The binding site on 7,8-dihydroneopterin aldolase poses a mixed chemical problem: nonpolar side chains lie among acidic and basic ones and exposed backbone groups, across strands, loops and a helix. A binder has to cover the greasy patches while giving their polar neighbours suitable partners. The starting design is a 74-residue minibinder that meets the site with two helices.

Target sequence: MTIELKSLVLFGHHGYLEEERRLGQRFLVDLWVDVDDDATSSDDIDETVDYRHLAGLVREVFAGPERLLLEGLAGEVVDRILERFAAVERVRVRVRKPDVVLDPPVEHAAVIVERARTA

Starting binder: SRIERRILELWIERRELSMQDYHLYERLQDAIARAGDSAELLAEIARLRAEIEALSRQIRAVNAEIVRLMRRLQ

All structures and binding effects here are computed by a predictive model, not measured. Each variant is made from, and compared with, the best design so far, called the parent sequence.

## Variant 1

Here p.Asp21Asn + p.Arg71Ala is examined. Binder Asp21, in helix 1, pairs with target Arg26 but lies near target Asp99; binder Arg71, in helix 2, pairs with target Asp103. Predicted binding is essentially unaffected, and the parent sequence stays. Both salt bridges disappear, though Asn21 still rests against Arg26. Relief of repulsion from Asp99 may offset the losses.

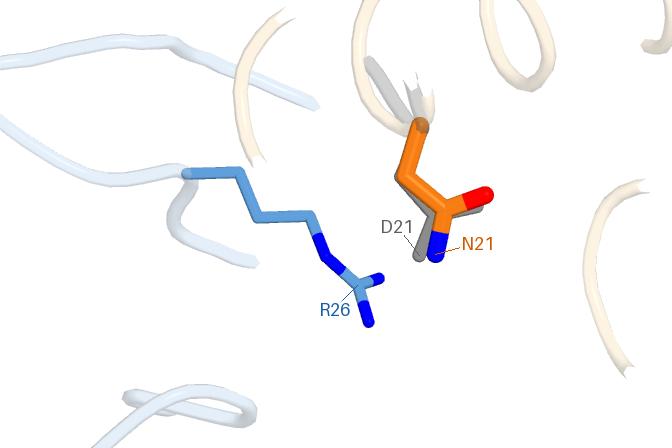
Mutation p.Asp21Asn beside target Arg26, with the old side chain gray, the new one orange and target residues blue. In every panel, a dashed line is a polar contact in that particular model; the text counts only contacts that most of the models share.

## Variant 2

Binder Trp11, in helix 1, lies against target Leu17, Glu19, Glu20 and Val101. Carrying p.Trp11Ser, the binder is impaired in predicted binding, and the mutation is dropped. The variant cannot be placed reliably on the target. Serine is probably too small to span the surface that the indole covers.

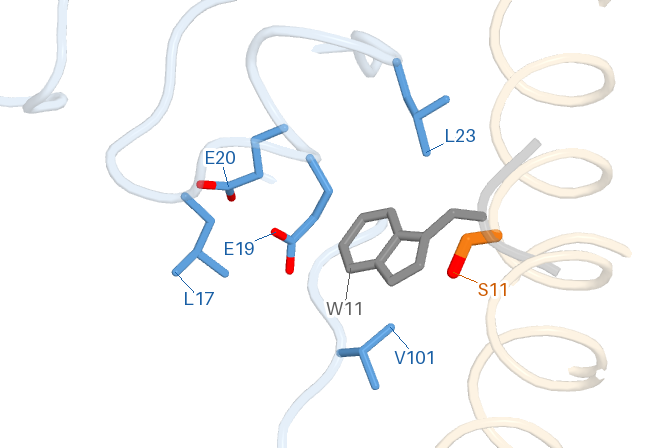
Mutation p.Trp11Ser with target Leu17, Glu19, Glu20, Leu23 and Val101.

## Variant 3

In p.Asp21Leu + p.Tyr25Asp, helix 1 gives up the acid near target Arg26 and Asp99 and the ring on target Val9. For this variant, predicted affinity improves greatly, and it becomes the parent sequence.

Binder Leu21 leans on Arg26, while binder Asp25 takes over the salt bridge and still touches Val9. Helix 2 gains contacts with target Val101, Asp103 and Pro105, although binder Arg15 loses its hydrogen bond to the target backbone. Moving the acid one helical turn plausibly keeps the charge pair without the repulsion from Asp99, but neither mutation is tested alone.

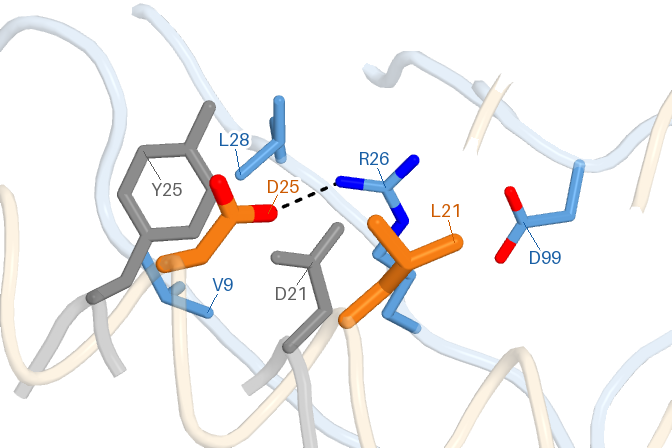
Mutations p.Asp21Leu + p.Tyr25Asp with target Val9, Arg26, Leu28 and Asp99.

## Variant 4

Binder Leu8, early in helix 1, only grazes target Arg22. Relative to the parent sequence, p.Leu8Glu makes a better predicted binder and is carried forward. Glu8 forms a salt bridge with Arg22. An acid probably suits this basic edge better than leucine, though the bridge itself need not be the whole reason.

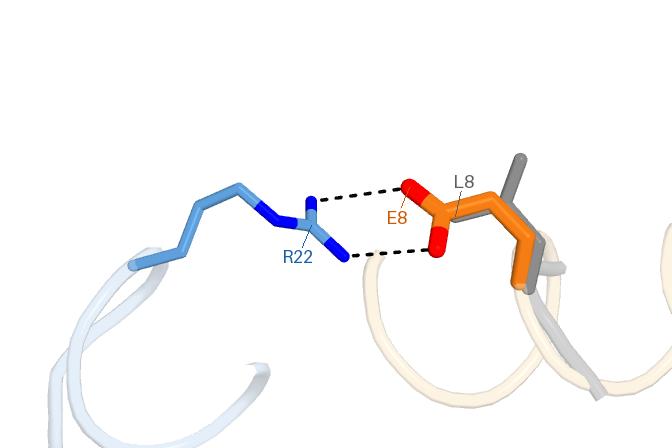
Mutation p.Leu8Glu beside target Arg22.

## Variant 5

The pair p.Trp11Tyr + p.Leu21Glu alters the indole on target Leu17, Glu19, Glu20, Leu23 and Val101, and the leucine on target Arg26. The modelled interaction loses much of its strength, and the parent sequence stays.

Binder Tyr11 reaches only Glu19 and Val101, and binder Arg14 loses its hold on target Gln25 and Val101. Binder Glu21 bridges to Arg26 but may return unwelcome charge to the vicinity of target Asp99. Either mutation could be responsible.

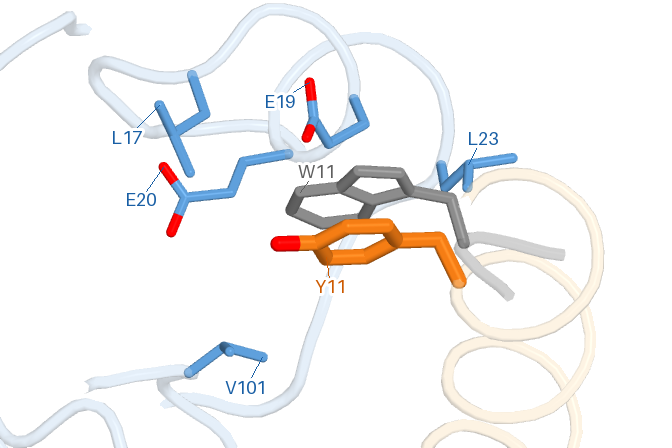
Mutation p.Trp11Tyr with target Leu17, Glu19, Glu20, Leu23 and Val101.

## Variant 6

Here p.Arg14Lys is examined. Binder Arg14, in helix 1, hydrogen-bonds to target Gln25 and the Asp99 backbone, and lies against target Asp99 and Val101. Predicted binding is sharply diminished, so arginine stays. Lysine keeps only the backbone bond, and binder Glu26 leaves target Val9. Positive charge alone seems insufficient; the fit of the flat guanidinium group may matter more.

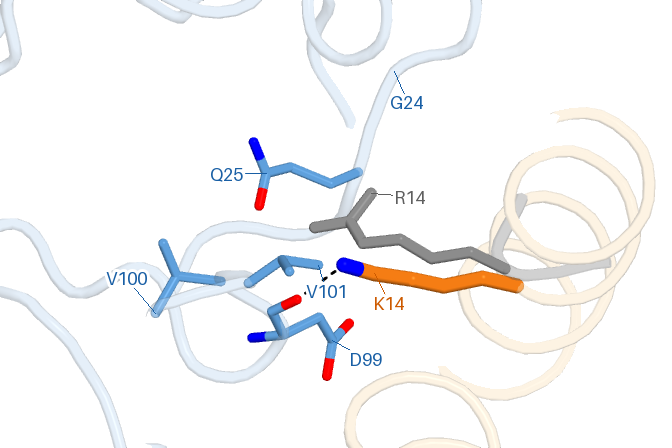
Mutation p.Arg14Lys with target Gln25, Asp99 and Val101.

## Variant 7

Binder Asn63, in helix 2, hydrogen-bonds to the backbone of target Asp99 and Val100 and touches Val101. Carrying p.Asn63Phe, the binder is severely impaired in predicted binding, and the mutation is discarded. The ring contacts Asp99 and Val101 but cannot replace the amide's hydrogen bonds, probably leaving the loop backbone covered without polar partners.

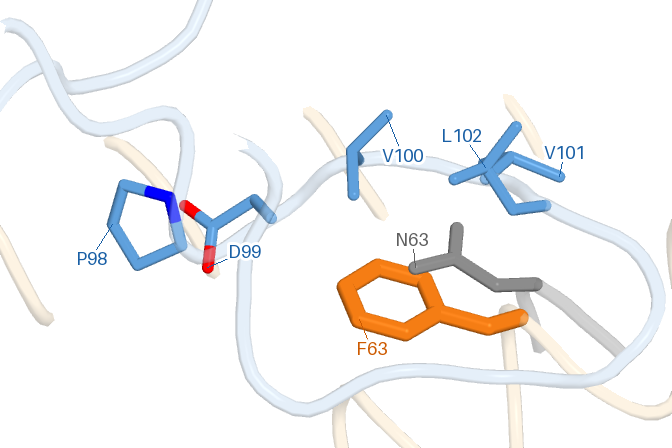
Mutation p.Asn63Phe with target residues Pro98 through Leu102.

## Variant 8

Binder Ala64, in helix 2, brushes target Asp103. For the p.Ala64Gly variant, computed affinity holds about steady, and the parent sequence is retained. Glycine makes the same marginal contact, suggesting that the methyl group contributes little.

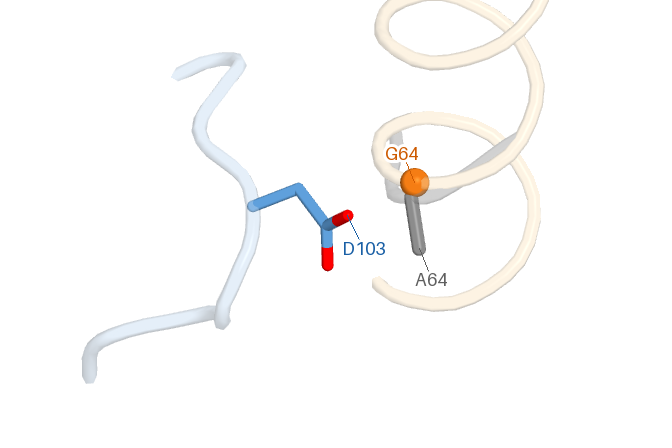
Mutation p.Ala64Gly beside target Asp103.

## Variant 9

The pair p.Arg14Asp + p.Leu21Phe replaces the arginine engaging target Gln25, Asp99 and Val101, and the leucine on target Arg26. Relative to the parent sequence, it makes a far poorer predicted binder and is dropped. No dependable bound arrangement emerges, so new contacts cannot be read. An acid facing Asp99 is plausibly repelled, but the bulkier ring may also contribute.

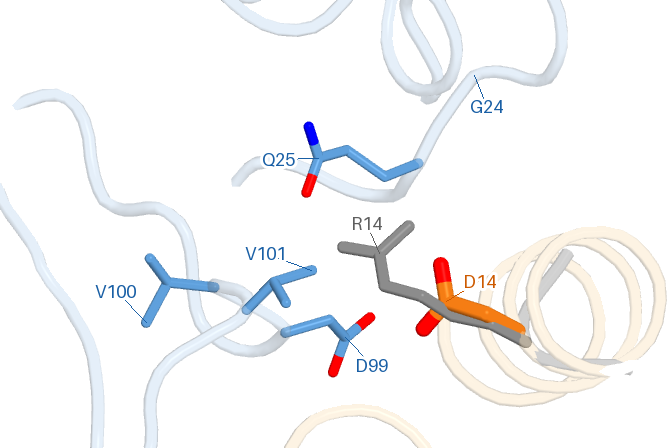
Mutation p.Arg14Asp, overlaid on the parent's pose, with target Gln25, Asp99 and Val101.

## Variant 10

In p.Ile12Trp + p.Ile66Leu, the helix 1 isoleucine skims target Leu23, while the helix 2 isoleucine sits on target Val101. The modelled interaction keeps roughly the strength of the parent sequence, which stays. Binder Trp12 settles on Leu23 as binder Trp11 loses it, and binder Leu66 hardly reaches Val101. Contact appears to be redistributed with no net gain.

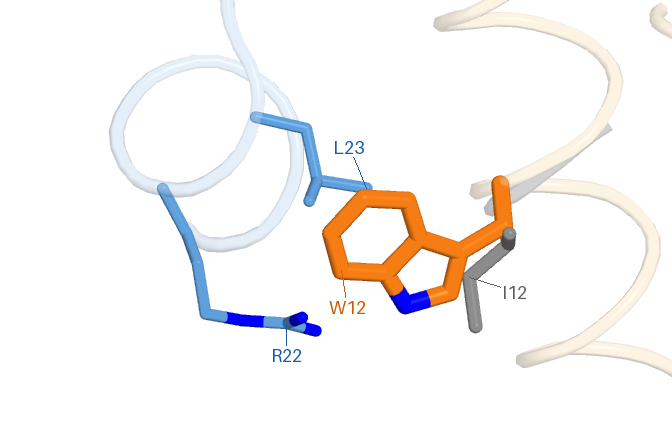
Mutation p.Ile12Trp with target Arg22 and Leu23.

## Variant 11

Here p.Glu26Leu + p.Gln29Asn is examined. In helix 1, binder Glu26 touches target Val9, and binder Gln29 now only grazes target Lys6, Ser7 and Val9. Predicted binding is enhanced, and this variant becomes the parent sequence.

Leu26 rests on Val9, Asn29 hydrogen-bonds to the Ser7 backbone, and binder Arg14 adds packing against target Gln25. A nonpolar partner for valine and a well-placed amide could each help; their shares are unresolved.

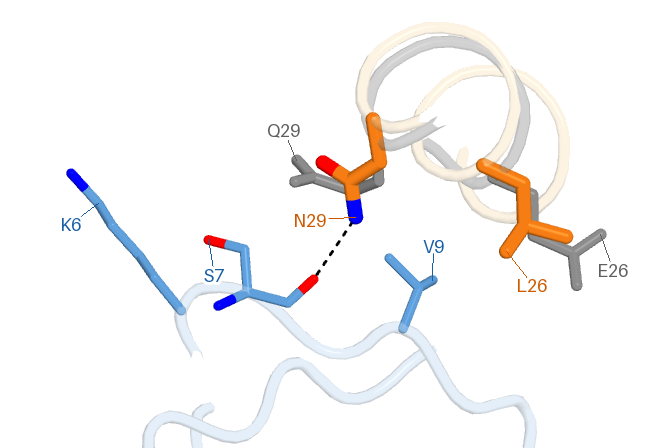
Mutations p.Glu26Leu + p.Gln29Asn with target Lys6, Ser7 and Val9.

## Variant 12

Binder Arg14 engages target Gln25, Asp99 and Val101, and binder Asn29 bonds to the target Ser7 backbone. Carrying p.Arg14Met + p.Asn29Gln, the binder is heavily impaired in predicted binding, and neither mutation is kept.

Met14 touches only Val101, and helix 2 loses contacts with target Val101, Leu102 and Pro105, despite new binder contacts at target Leu23. Gln29 preserves the Ser7 bond, which points toward methionine as the cause without isolating it.

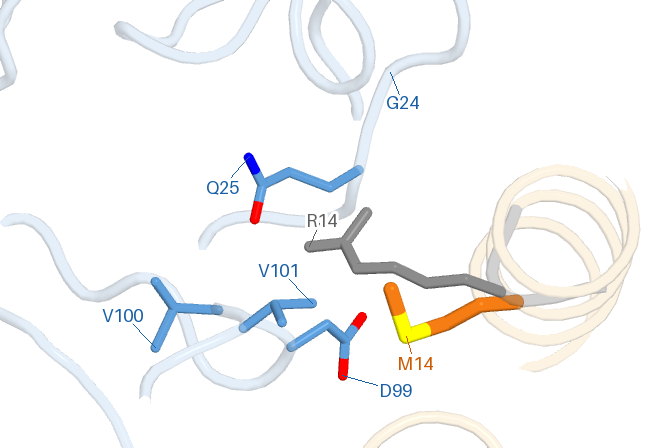
Mutation p.Arg14Met with target Gln25, Asp99 and Val101.

## Variant 13

In helix 1, binder Arg15 lies on target Leu23, and binder Tyr22 covers target Val9, Leu10 and Phe11. For the p.Arg15Ile + p.Tyr22Trp variant, predicted affinity declines, so the parent sequence stands. Ile15 adds Phe11, but Trp22 misses Leu10, and binder Arg14 loses packing against target Gln25 and Asp99. The larger ring may fit this strand less well, though either mutation could shift the helix.

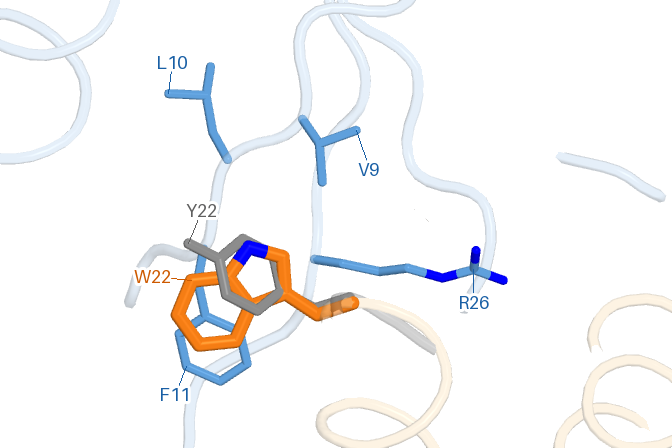
Mutation p.Tyr22Trp with target Val9, Leu10, Phe11 and Arg26.

## Variant 14

The pair p.Arg14His + p.Leu41Ile changes the arginine on target Gln25, Asp99 and Val101, and a helix 2 leucine with no persistent target contact. Relative to the parent sequence, it makes an approximately equivalent predicted binder and is not adopted.

Binder His14 keeps the backbone bond and packing at Asp99 but loses Gln25 and Val101; Ile41 remains off the interface. Helix 2 also sheds some loop contacts, so the tolerance is only partly explained. A flat polar group against Asp99 may supply what lysine does not.

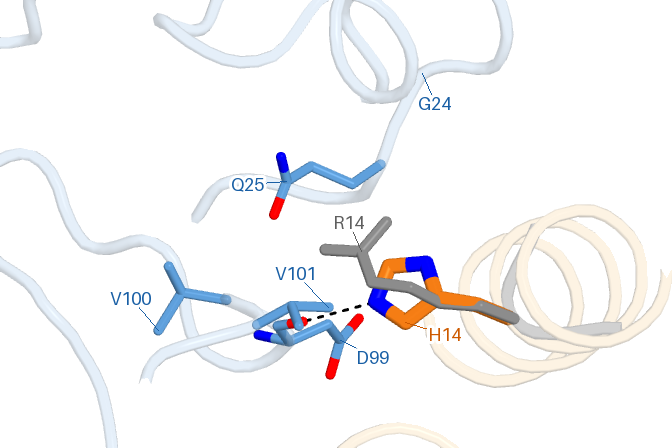
Mutation p.Arg14His with target Gln25, Asp99 and Val101.

## Variant 15

The pair p.Glu8Asp + p.Arg60His shortens the acid paired with target Arg22 and replaces the helix 2 arginine on target Pro105. The modelled interaction keeps about the same strength, and the parent sequence stays. Binder His60 still meets Pro105, while Asp8 has no lasting target contact. The salt bridge thus seems dispensable here, unless histidine compensates for it.

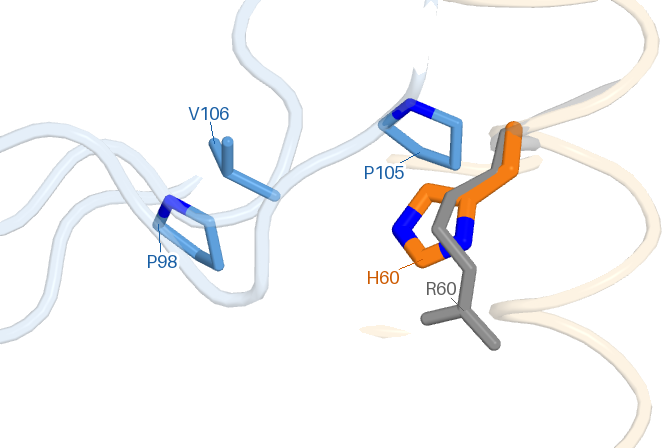
Mutation p.Arg60His with target Pro98, Pro105 and Val106.

## Variant 16

Here p.Arg14Leu is examined, replacing the binder's polar link to target Gln25 and Asp99 and its contact with target Val101. Predicted binding is diminished, and the mutation is dropped. Leucine makes neither hydrogen bond and scarcely reaches Asp99 or Val101, while binder Leu26, Arg60 and Val67 also lose contacts. A short nonpolar side chain apparently cannot hold this polar spot.

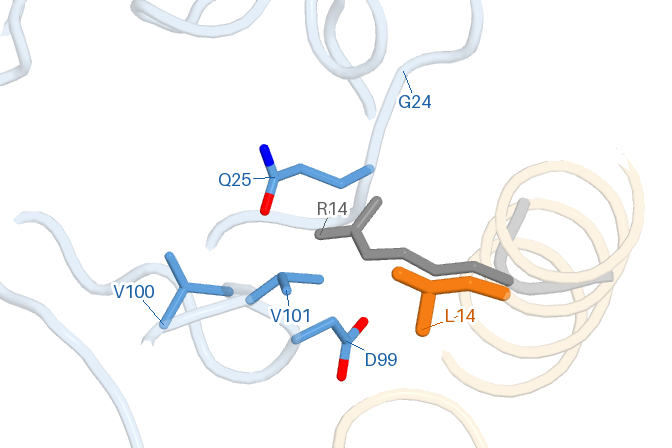
Mutation p.Arg14Leu with target Gln25, Asp99 and Val101.

## Variant 17

Binder Tyr22 covers target Val9, Leu10 and Phe11, while binder Asp25 touches Val9 and pairs with target Arg26. Carrying p.Tyr22Ile + p.Asp25Ile, the binder is greatly impaired in predicted binding, and the parent sequence stays.

Both isoleucines touch Val9, but the Leu10 contact and the salt bridge vanish. Other binder residues gain contacts with target Phe11 and Leu23, while binder Trp11 and Arg14 lose some of theirs. Aliphatic surface seems a poor substitute for the ring and charge together.

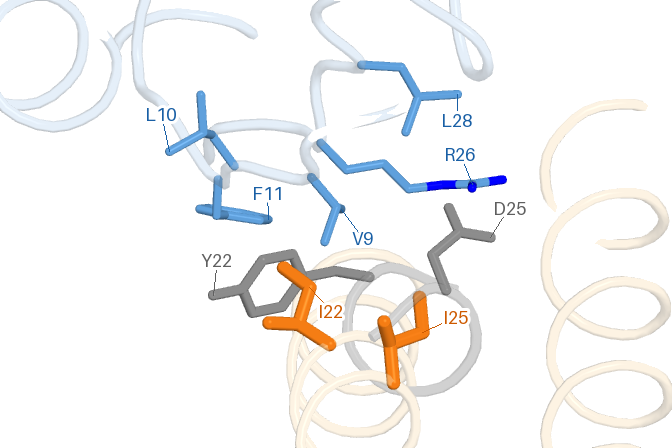
Mutations p.Tyr22Ile + p.Asp25Ile with target Val9, Leu10, Phe11, Arg26 and Leu28.

## Overall best

The best design is variant 11, carrying p.Leu8Glu + p.Asp21Leu + p.Tyr25Asp + p.Glu26Leu + p.Gln29Asn relative to the start. It is predicted to bind far better than the starting binder, with a confidently modelled interface.

Final binder: SRIERRIEELWIERRELSMQLYHLDLRLNDAIARAGDSAELLAEIARLRAEIEALSRQIRAVNAEIVRLMRRLQ

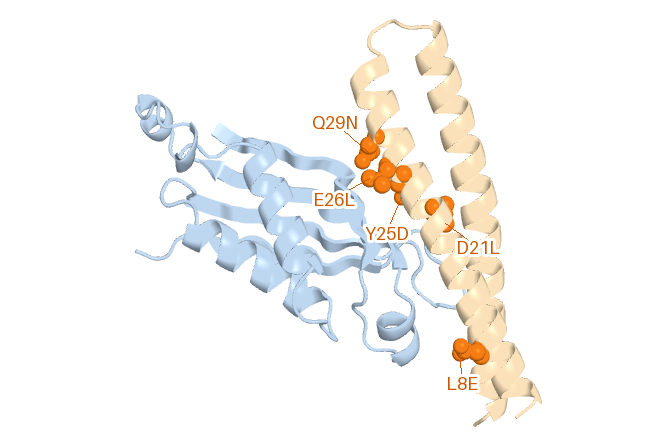
The final complex, with the target pale blue, the binder pale orange and side chains that differ from the start as orange spheres.

## What the predictions favor

Single mutations identify binder positions 11, 14 and 63 as supports of the interface. The predictions favor a broad aromatic, Trp11, between the target's helix and Val101, and a small amide, Asn63, on the backbone of target Asp99 and Val100. At position 14 they favor a flat polar group that both bonds to and lies against Asp99: arginine, with histidine tolerated.

Along the target's strands, the evidence comes from paired mutations. It favors nonpolar Leu21 with acidic Asp25 around target Arg26, Tyr22 across target Val9 to Phe11, Leu26 on Val9, and an amide at position 29 for the target Ser7 backbone. At the edge, glutamate is preferred to leucine at binder position 8, while positions 12, 60, 64 and 66 tolerate the changes tried.

The predictions disfavor serine at binder position 11, lysine or nonpolar side chains at 14, and phenylalanine at 63. Less certainly, they disfavor an acid at 14 or 21, near target Asp99, and the replacement of binder Tyr22 or Asp25. Overall, they favor nonpolar contact where it leaves the target's backbone and charged groups with suitable partners.